Shaping a nanobody against an AbiEii/AbiGii family protein

Our target is a nucleotidyl transferase of the AbiEii/AbiGii toxin family, from Arachidicoccus: MTAQSPNVPFAVRTVSPMHCLLEKMLLLHELYRIPEIPSRYIPGTSRHLYDIVHLYDKLQGEGVKIDWNLLNKLRMHRSRWLGRATTVYRESCHRKLCFIPPFRLLGPLMDDYRRLRKEVIFDPSWEFPVLIGRIQQINASLNGIQWPYLENDRHLALLTKTA

Our starting binder is a nanobody of 122 residues: QVQLQESGGGLVQAGGSLRLSCAASGTVLSKYISGWYRQAPGKEREFVATITTGGSTDYADSVKGRFTISRDNAKNTVYLQMNSLKPEDTAVYYCAVASSSVVVAGNPLFYWGQGTQVTVSS

Predicted complex (target, then binder):
Amino acid sequence: MTAQSPNVPFAVRTVSPMHCLLEKMLLLHELYRIPEIPSRYIPGTSRHLYDIVHLYDKLQGEGVKIDWNLLNKLRMHRSRWLGRATTVYRESCHRKLCFIPPFRLLGPLMDDYRRLRKEVIFDPSWEFPVLIGRIQQINASLNGIQWPYLENDRHLALLTKTA
Amino acid sequence: QVQLQESGGGLVQAGGSLRLSCAASGTVLSKYISGWYRQAPGKEREFVATITTGGSTDYADSVKGRFTISRDNAKNTVYLQMNSLKPEDTAVYYCAVASSSVVVAGNPLFYWGQGTQVTVSS
């Protein structure tokens, strides 16, 4: 007895722009919840911020709405797979996601983004403050919450409290 | 346009103290999350301290108990009091602010100052 067709233990599939966008949002949500995250974890991660803005703009330009069912499916999968991520997702998450970098990470992220712009991005790209502004706007739209009521610190506190 | 001007840096002996100031123009600083970063030659910018719009503070472990961030809303200025300075504190110190307001796409939410040099001799 085999668990599945013996020749296909893992499905290979093309990741859609929506799937990629949601995965990156969840990745950063989890990353930014690591207590006192060391700056050594920041190199290479500014690309996710860049990718979120570009994927979101692409989908919005095509009239594609956020796939909330897919988001919940991905969140549940990551919660089961990652253990510690379950504490990050204990609350209803589609309105409680935060992929806005906390203030303490903005410096290291800016340095990482400058390197990304020089070494990887060959087309015109936003300056870091503009990129972060777009991230805040996208995150607020996703949560249905006007961002001015949630500072990074207060936003994190709301996400960690029991509903 | 928000502009940030740091001052108060300089050369000081280990064990000494300095007070950095960051004067803001073009906005009301109490509406921003404010903070300080530092960057030593060849290193990444490192978080030092932050003060939220509500006045809550947080510090990097390396400076807790030695550094104090504060804000004077009447002077539209953020301060970093640095005591018991060590040679490892040598760096350019940057003031930074981040808006908590909703923005129109393309508008900056994060501003840096030009930096002020702090050098701690042994």

The site is mostly helical. Target Phe103 is surrounded by binder Ile33, Tyr37, Phe47, Thr50, Ala96 and Ala98, with salt bridges nearby, while the binder's CDR3 loop reaches along the target helix running from Phe128 through Gln137. Numbering is sequential along each chain and follows no antibody scheme. All structures and binding changes here are computed predictions, unconfirmed by measurement. Each step mutates the best design so far.

We begin with binder threonine 52 to lysine, threonine 53 to histidine and phenylalanine 110 to aspartate. In CDR2, Thr52 grazes target Asp153 and Thr53 hydrogen-bonds to target Glu151. In CDR3, Phe110 rests against target Leu106, Phe128 and Pro129. The variant shows a large loss of predicted affinity. No reliable pose emerges, but placing a charge on that hydrophobic patch is one plausible cause.

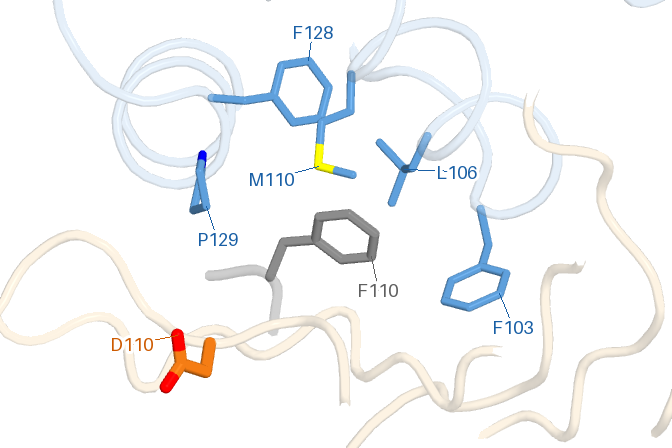
Phenylalanine 110 to aspartate, overlaid on the earlier pose near target Leu106 and Phe128, with the old side chain gray, the new orange and target residues blue. Only one of the repeated predictions is pictured each time, with dashes for its possible hydrogen bonds; only those that persist from model to model count as bonds in the text.

Next come isoleucine 33 to valine, in CDR1, and glycine 106 to arginine, in CDR3. Ile33 lies against target Phe103, and Gly106 brushes target Val130. Per the model, the pair probably enhances recognition, and we carry both forward. Val33 keeps the phenylalanine contact, Arg106 finds no steady partner, and binder Val102 picks up target Ala140. These contacts do not tell us which mutation helps.

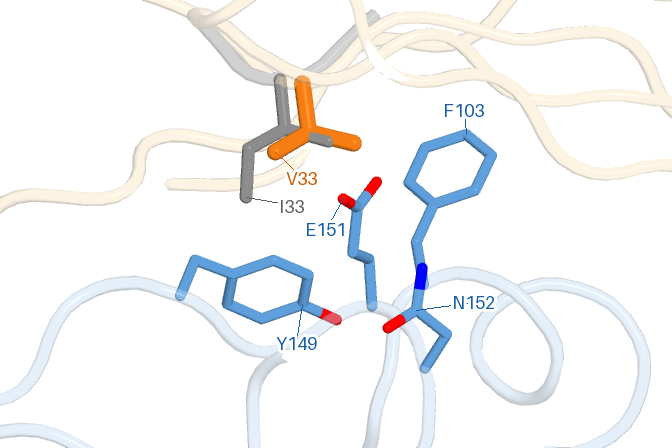
Isoleucine 33 to valine, beside target Phe103 and Glu151.

Now we try glycine 35 to alanine, threonine 50 to valine and arginine 106 to lysine. Gly35 in CDR1 just reaches target Phe103, Thr50 in CDR2 presses against it, and Arg106 has no lasting contact. What this does to predicted binding is reduce it sharply. The pose is uncertain, though an added methyl at position 35 might crowd the target's ring.

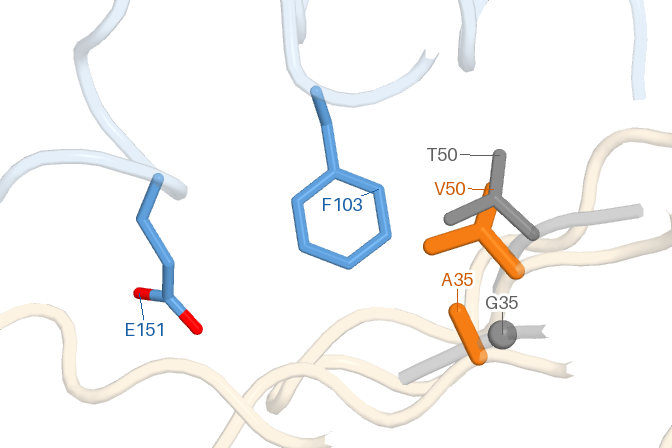
Threonine 50 to valine and glycine 35 to alanine, near target Phe103.

Within CDR3, we take serine 99 to phenylalanine and phenylalanine 110 to lysine. Ser99 skims target Gln136, while Phe110 sits on target Leu106 and Phe128. The computed change in binding is a large decrease, with no dependable pose. Lysine may suit that greasy surface poorly, but the new bulk at 99 could also contribute.

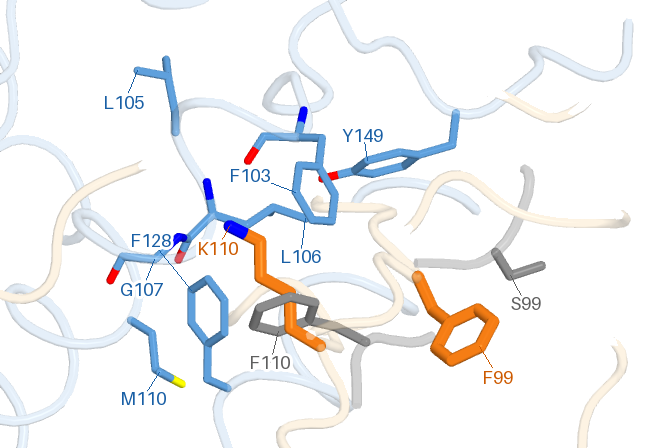
Phenylalanine 110 to lysine and serine 99 to phenylalanine, overlaid on the earlier pose near target Leu106 and Phe128.

The next step pairs glycine 35 to valine with aspartate 58 to tryptophan. Gly35 borders target Phe103, and Asp58 in CDR2 forms a salt bridge with target Arg104. Predicted affinity falls steeply, and the binder cannot be placed with confidence. Tryptophan cannot replace the charge pair, and valine may not fit where glycine does.

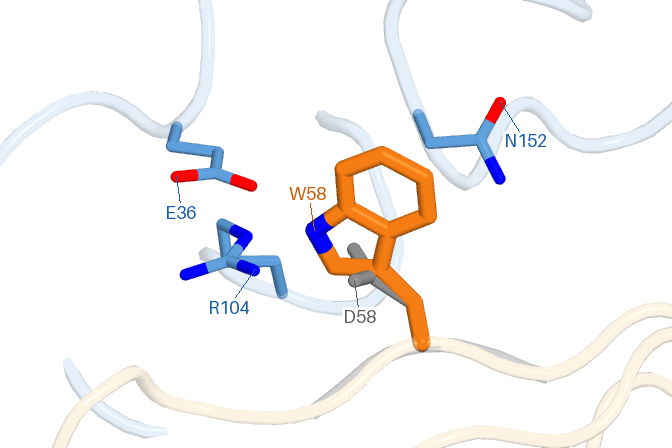
Aspartate 58 to tryptophan, overlaid on the earlier pose near target Glu36 and Arg104.

Consider serine 99 to glycine, alanine 105 to valine and phenylalanine 110 to tryptophan, all in CDR3. The first two residues lightly touch target Gln136 and Gln137 respectively, and Phe110 meets target Leu106 and Phe128. The model says recognition is probably much impaired, and offers no trustworthy pose. Tryptophan may be too large here, although either other mutation could disturb the loop.

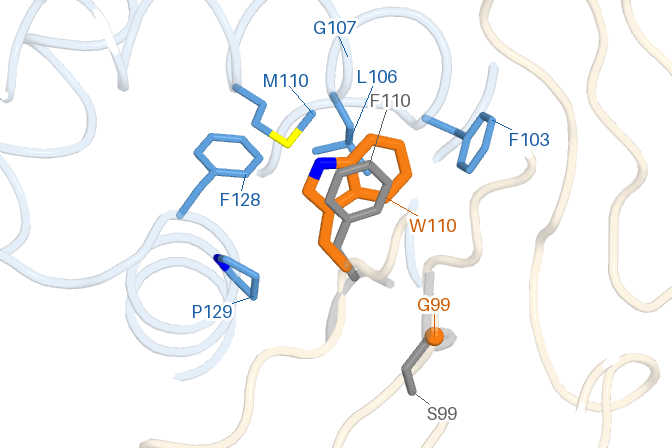
Phenylalanine 110 to tryptophan and serine 99 to glycine, overlaid on the earlier pose near target Leu106 and Phe128.

We turn to threonine 50 to serine, tyrosine 59 to aspartate and serine 100 to threonine. Thr50 contacts target Phe103, Tyr59 in CDR2 grazes target Arg104, and Ser100 in CDR3 leans on target Pro148. The effect on predicted binding is essentially nothing, so we keep none of them. Ser50 still meets the phenylalanine, Asp59 stays marginal, and Thr100 shifts to target Glu151, suggesting some tolerance at these positions.

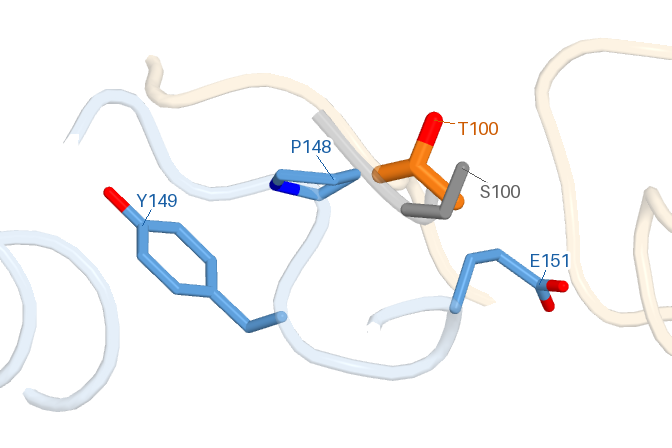
Serine 100 to threonine, near target Pro148 and Glu151.

Here is a single mutation, asparagine 107 to arginine, at a CDR3 position with no steady target contact. Computed binding decreases. The arginine finds no partner either, and binder Ser100 loses target Pro148. An indirect effect on the loop is possible, but the contacts do not explain the result.

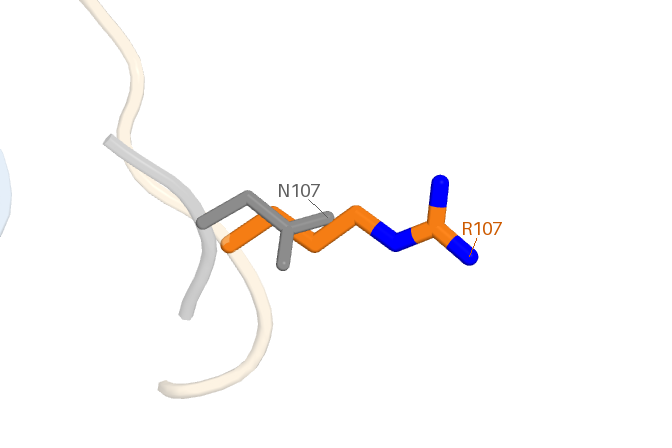
Asparagine 107 to arginine, with no target residue close enough to draw.

Next we combine glycine 35 to serine with serine 100 to threonine. Gly35 sits at the edge of target Phe103, and Ser100 against target Pro148. This variant suffers a large loss of predicted affinity and has no reliable pose. Threonine at 100 appeared in an earlier, neutral combination, so suspicion falls on position 35, where even a small side chain may lack room.

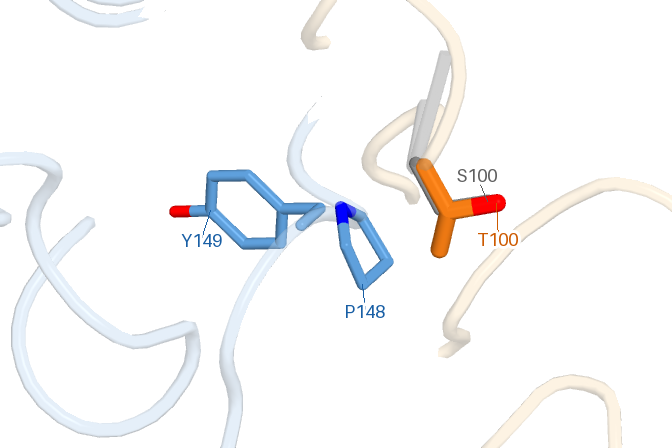
Serine 100 to threonine, overlaid on the earlier pose near target Pro148 and Tyr149.

Now take threonine 50 to aspartate, valine 97 to threonine and phenylalanine 110 to lysine. Thr50 rests on target Phe103, Val97 in CDR3 scarcely reaches it, and Phe110 covers target Leu106 and Phe128. Per the model, recognition probably suffers badly. With the pose unresolved, we can only infer that charges beside these nonpolar residues are costly to strip of water.

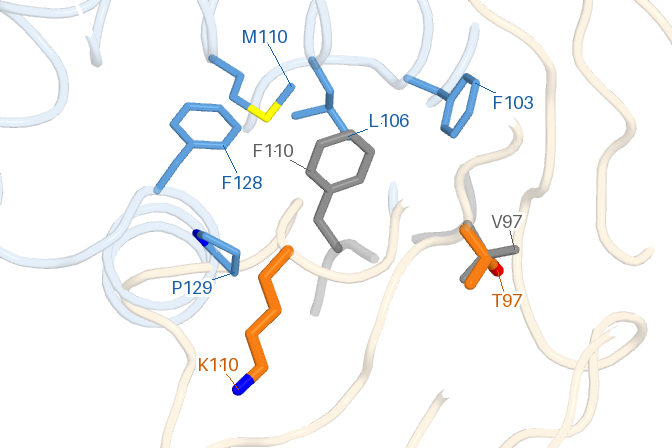
Phenylalanine 110 to lysine and valine 97 to threonine, overlaid on the earlier pose near target Phe103 and Phe128.

The following step is leucine 109 to serine. This CDR3 leucine lies against target Gly133 and Gln136. What the mutation does to predicted binding is improve it greatly, giving a new best design so far. Ser109 makes a backbone-to-backbone hydrogen bond with target Pro129 and contacts target Ile132, while binder Arg106 now reaches target Trp126. Because the new bond uses the main chain, the likely explanation is that a smaller side chain lets the loop settle closer to the helix.

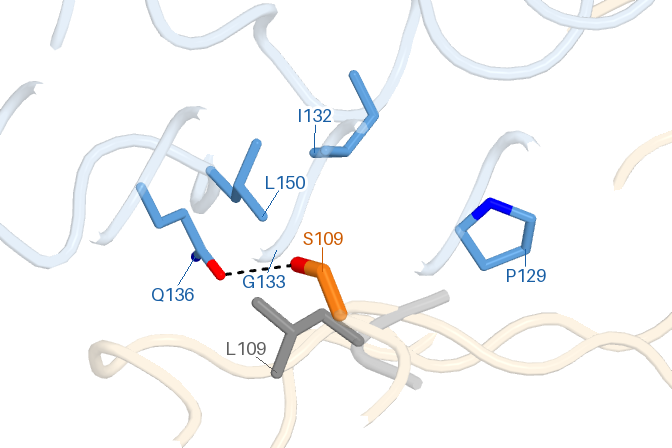
Leucine 109 to serine, near target Pro129, Ile132, Gly133 and Gln136.

From there we try threonine 50 to leucine and arginine 106 to tyrosine. Thr50 touches target Phe103, and Arg106 lies along target Trp126 and Val130. The computed change in binding is negligible, and neither is kept. Both replacements preserve those contacts, and Tyr106 adds target Arg134. An aromatic ring can probably supply the packing surface that arginine's long side chain provides.

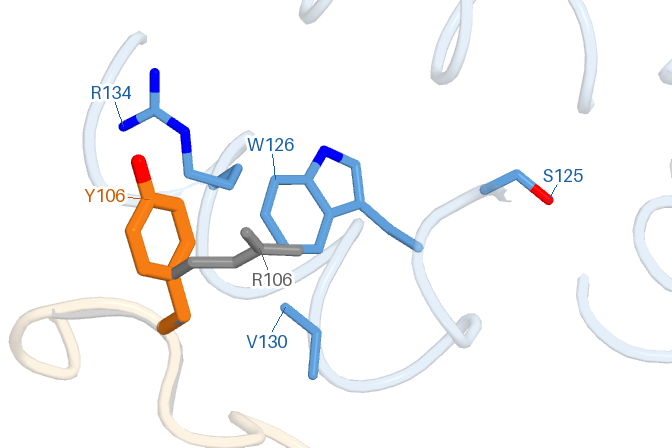
Arginine 106 to tyrosine, near target Trp126, Val130 and Arg134.

Then come arginine 106 to proline and serine 109 to aspartate. Arg106 contacts target Trp126 and Val130, while Ser109 engages target Pro129 and Ile132. Predicted affinity drops heavily. Pro106 has no steady contact, and Asp109 loses the backbone bond, merely brushing target Gln136. Proline's rigidity, aspartate's charge or both may unseat the loop.

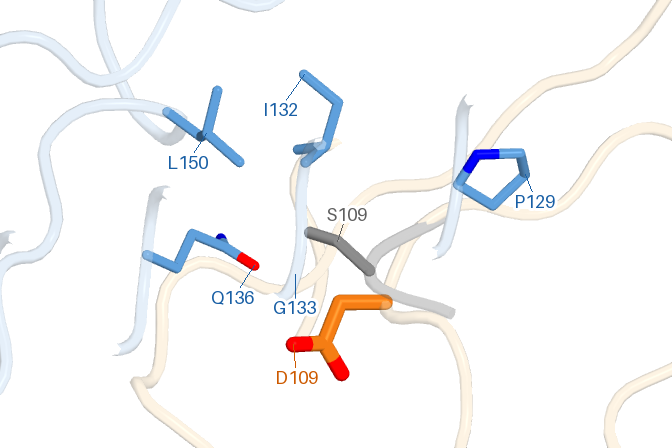
Serine 109 to aspartate, near target Pro129, Ile132 and Gln136.

We move to threonine 53 to leucine and arginine 106 to isoleucine. Thr53 by now has no stable partner, while Arg106 rests on target Trp126 and Val130. The model expects much poorer recognition. Leu53 remains unengaged, Ile106 only grazes the valine, and binder Ala105 loses its backbone hydrogen bond to target Gln137. A shorter, branched residue at 106 may support the loop poorly, though its effect is not isolated.

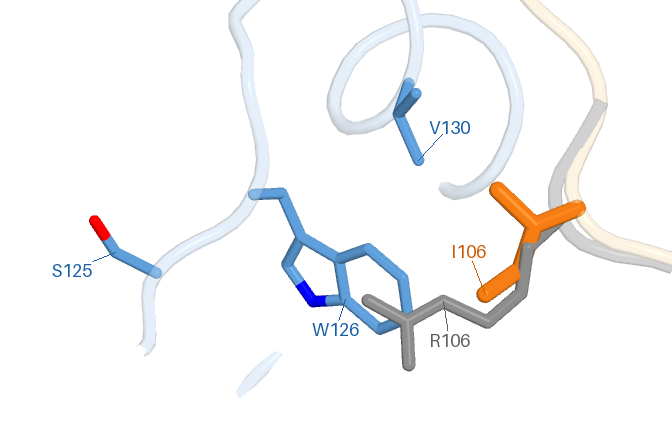
Arginine 106 to isoleucine, near target Trp126 and Val130.

What about serine 100 to isoleucine? The serine now makes only glancing contact with target Trp147 and Pro148. This does essentially nothing to predicted binding, so serine stays. Ile100 just skims target Pro148 and Glu151, and probably buries too little of its added surface to matter.

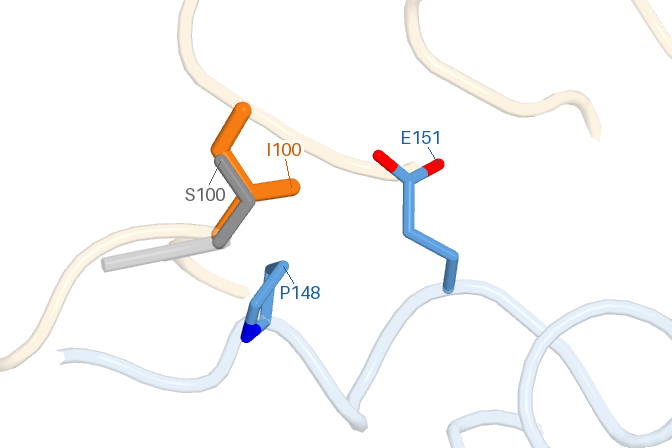
Serine 100 to isoleucine, near target Pro148 and Glu151.

Staying in CDR3, we try alanine 98 to isoleucine, serine 101 to arginine and phenylalanine 110 to leucine. Ala98 meets target Phe103, Ser101 brushes target Gln136, and Phe110 spans target Leu106, Met110, Phe128, Pro129 and Ile132. Computed binding increases, and all three are carried forward. Ile98 now contacts target Leu106, Arg101 lies against target Trp147, and Leu110 retains target Phe128 and Pro129. Growth at 98 may complement shrinkage at 110, and arginine often pairs well with aromatic rings, but we cannot divide the credit.

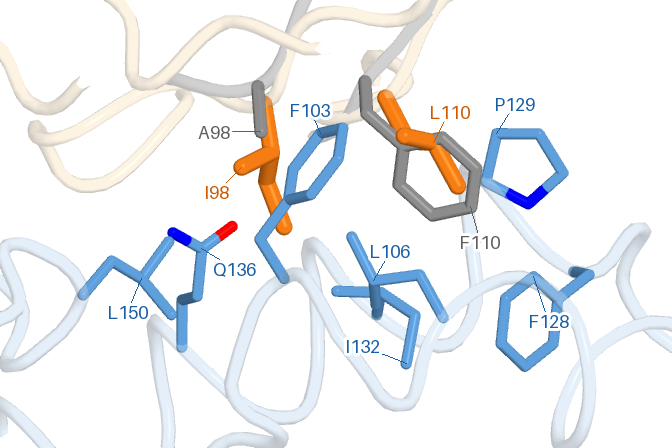
Phenylalanine 110 to leucine and alanine 98 to isoleucine, near target Phe103, Leu106 and Phe128.

Now consider serine 99 to asparagine, serine 100 to glycine and alanine 105 to serine. The backbones of Ser99 and Ala105 hydrogen-bond to target Gln136 and Gln137 respectively, and Ser100 grazes target Glu151. Predicted affinity is about level, so the best design so far stands. Gly100 brushes target Tyr149, and both backbone bonds persist, presumably because they depend little on these side chains.

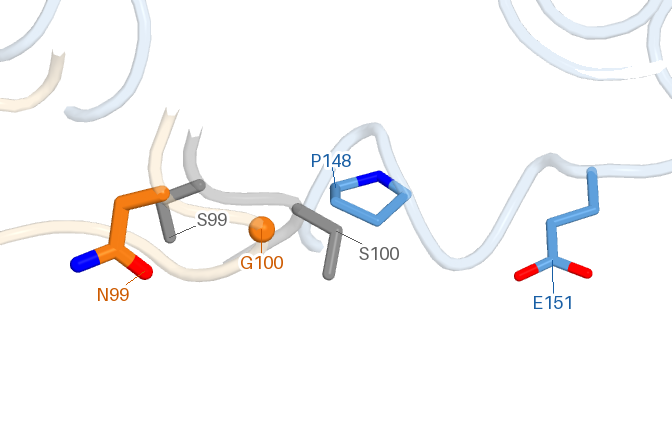
Serine 100 to glycine and serine 99 to asparagine, near target Pro148 and Glu151.

The overall best design carries Val33, Ile98, Arg101, Arg106, Ser109 and Leu110. It has a confidently modelled interface and is predicted to bind far better than the start.

Here is its sequence: QVQLQESGGGLVQAGGSLRLSCAASGTVLSKYVSGWYRQAPGKEREFVATITTGGSTDYADSVKGRFTISRDNAKNTVYLQMNSLKPEDTAVYYCAVISSRVVVARNPSLYWGQGTQVTVSS

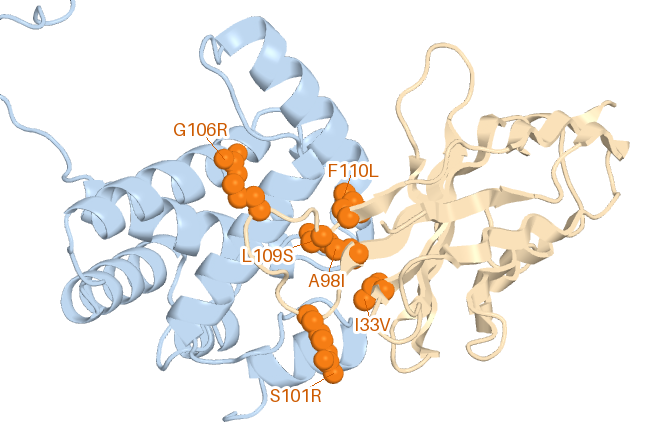
The whole final complex, target pale blue and binder pale orange, with side chains that differ from the start as orange spheres.

So what does this target want? The predictions favor an uncharged, largely nonpolar cradle for target Phe103, built from binder Val33, Tyr37, Phe47, Thr50 and Ala96, with glycine at 35. Tyr37 also hydrogen-bonds to the target backbone, and binder Trp112 covers target Gly107 and Met110. Around this core, binder Glu44, Asp58 and Lys64 pair with target Arg115, Arg104 and Glu36 respectively.

In CDR3, the clearest predicted preference is for a small serine at 109, with the loop's backbone bonding to target Pro129, Gln136 and Gln137. The predictions also favor hydrophobic residues at binder positions 98 and 110, alongside arginine at 101, and a long or aromatic side chain at 106 to reach target Trp126. Binder position 100 appears permissive. They disfavor arginine at 107 and, on evidence from combined mutations only, any of the tested side chains at 35, charge at 50, 109 or 110, tryptophan at 58 or 110, and proline or isoleucine at 106.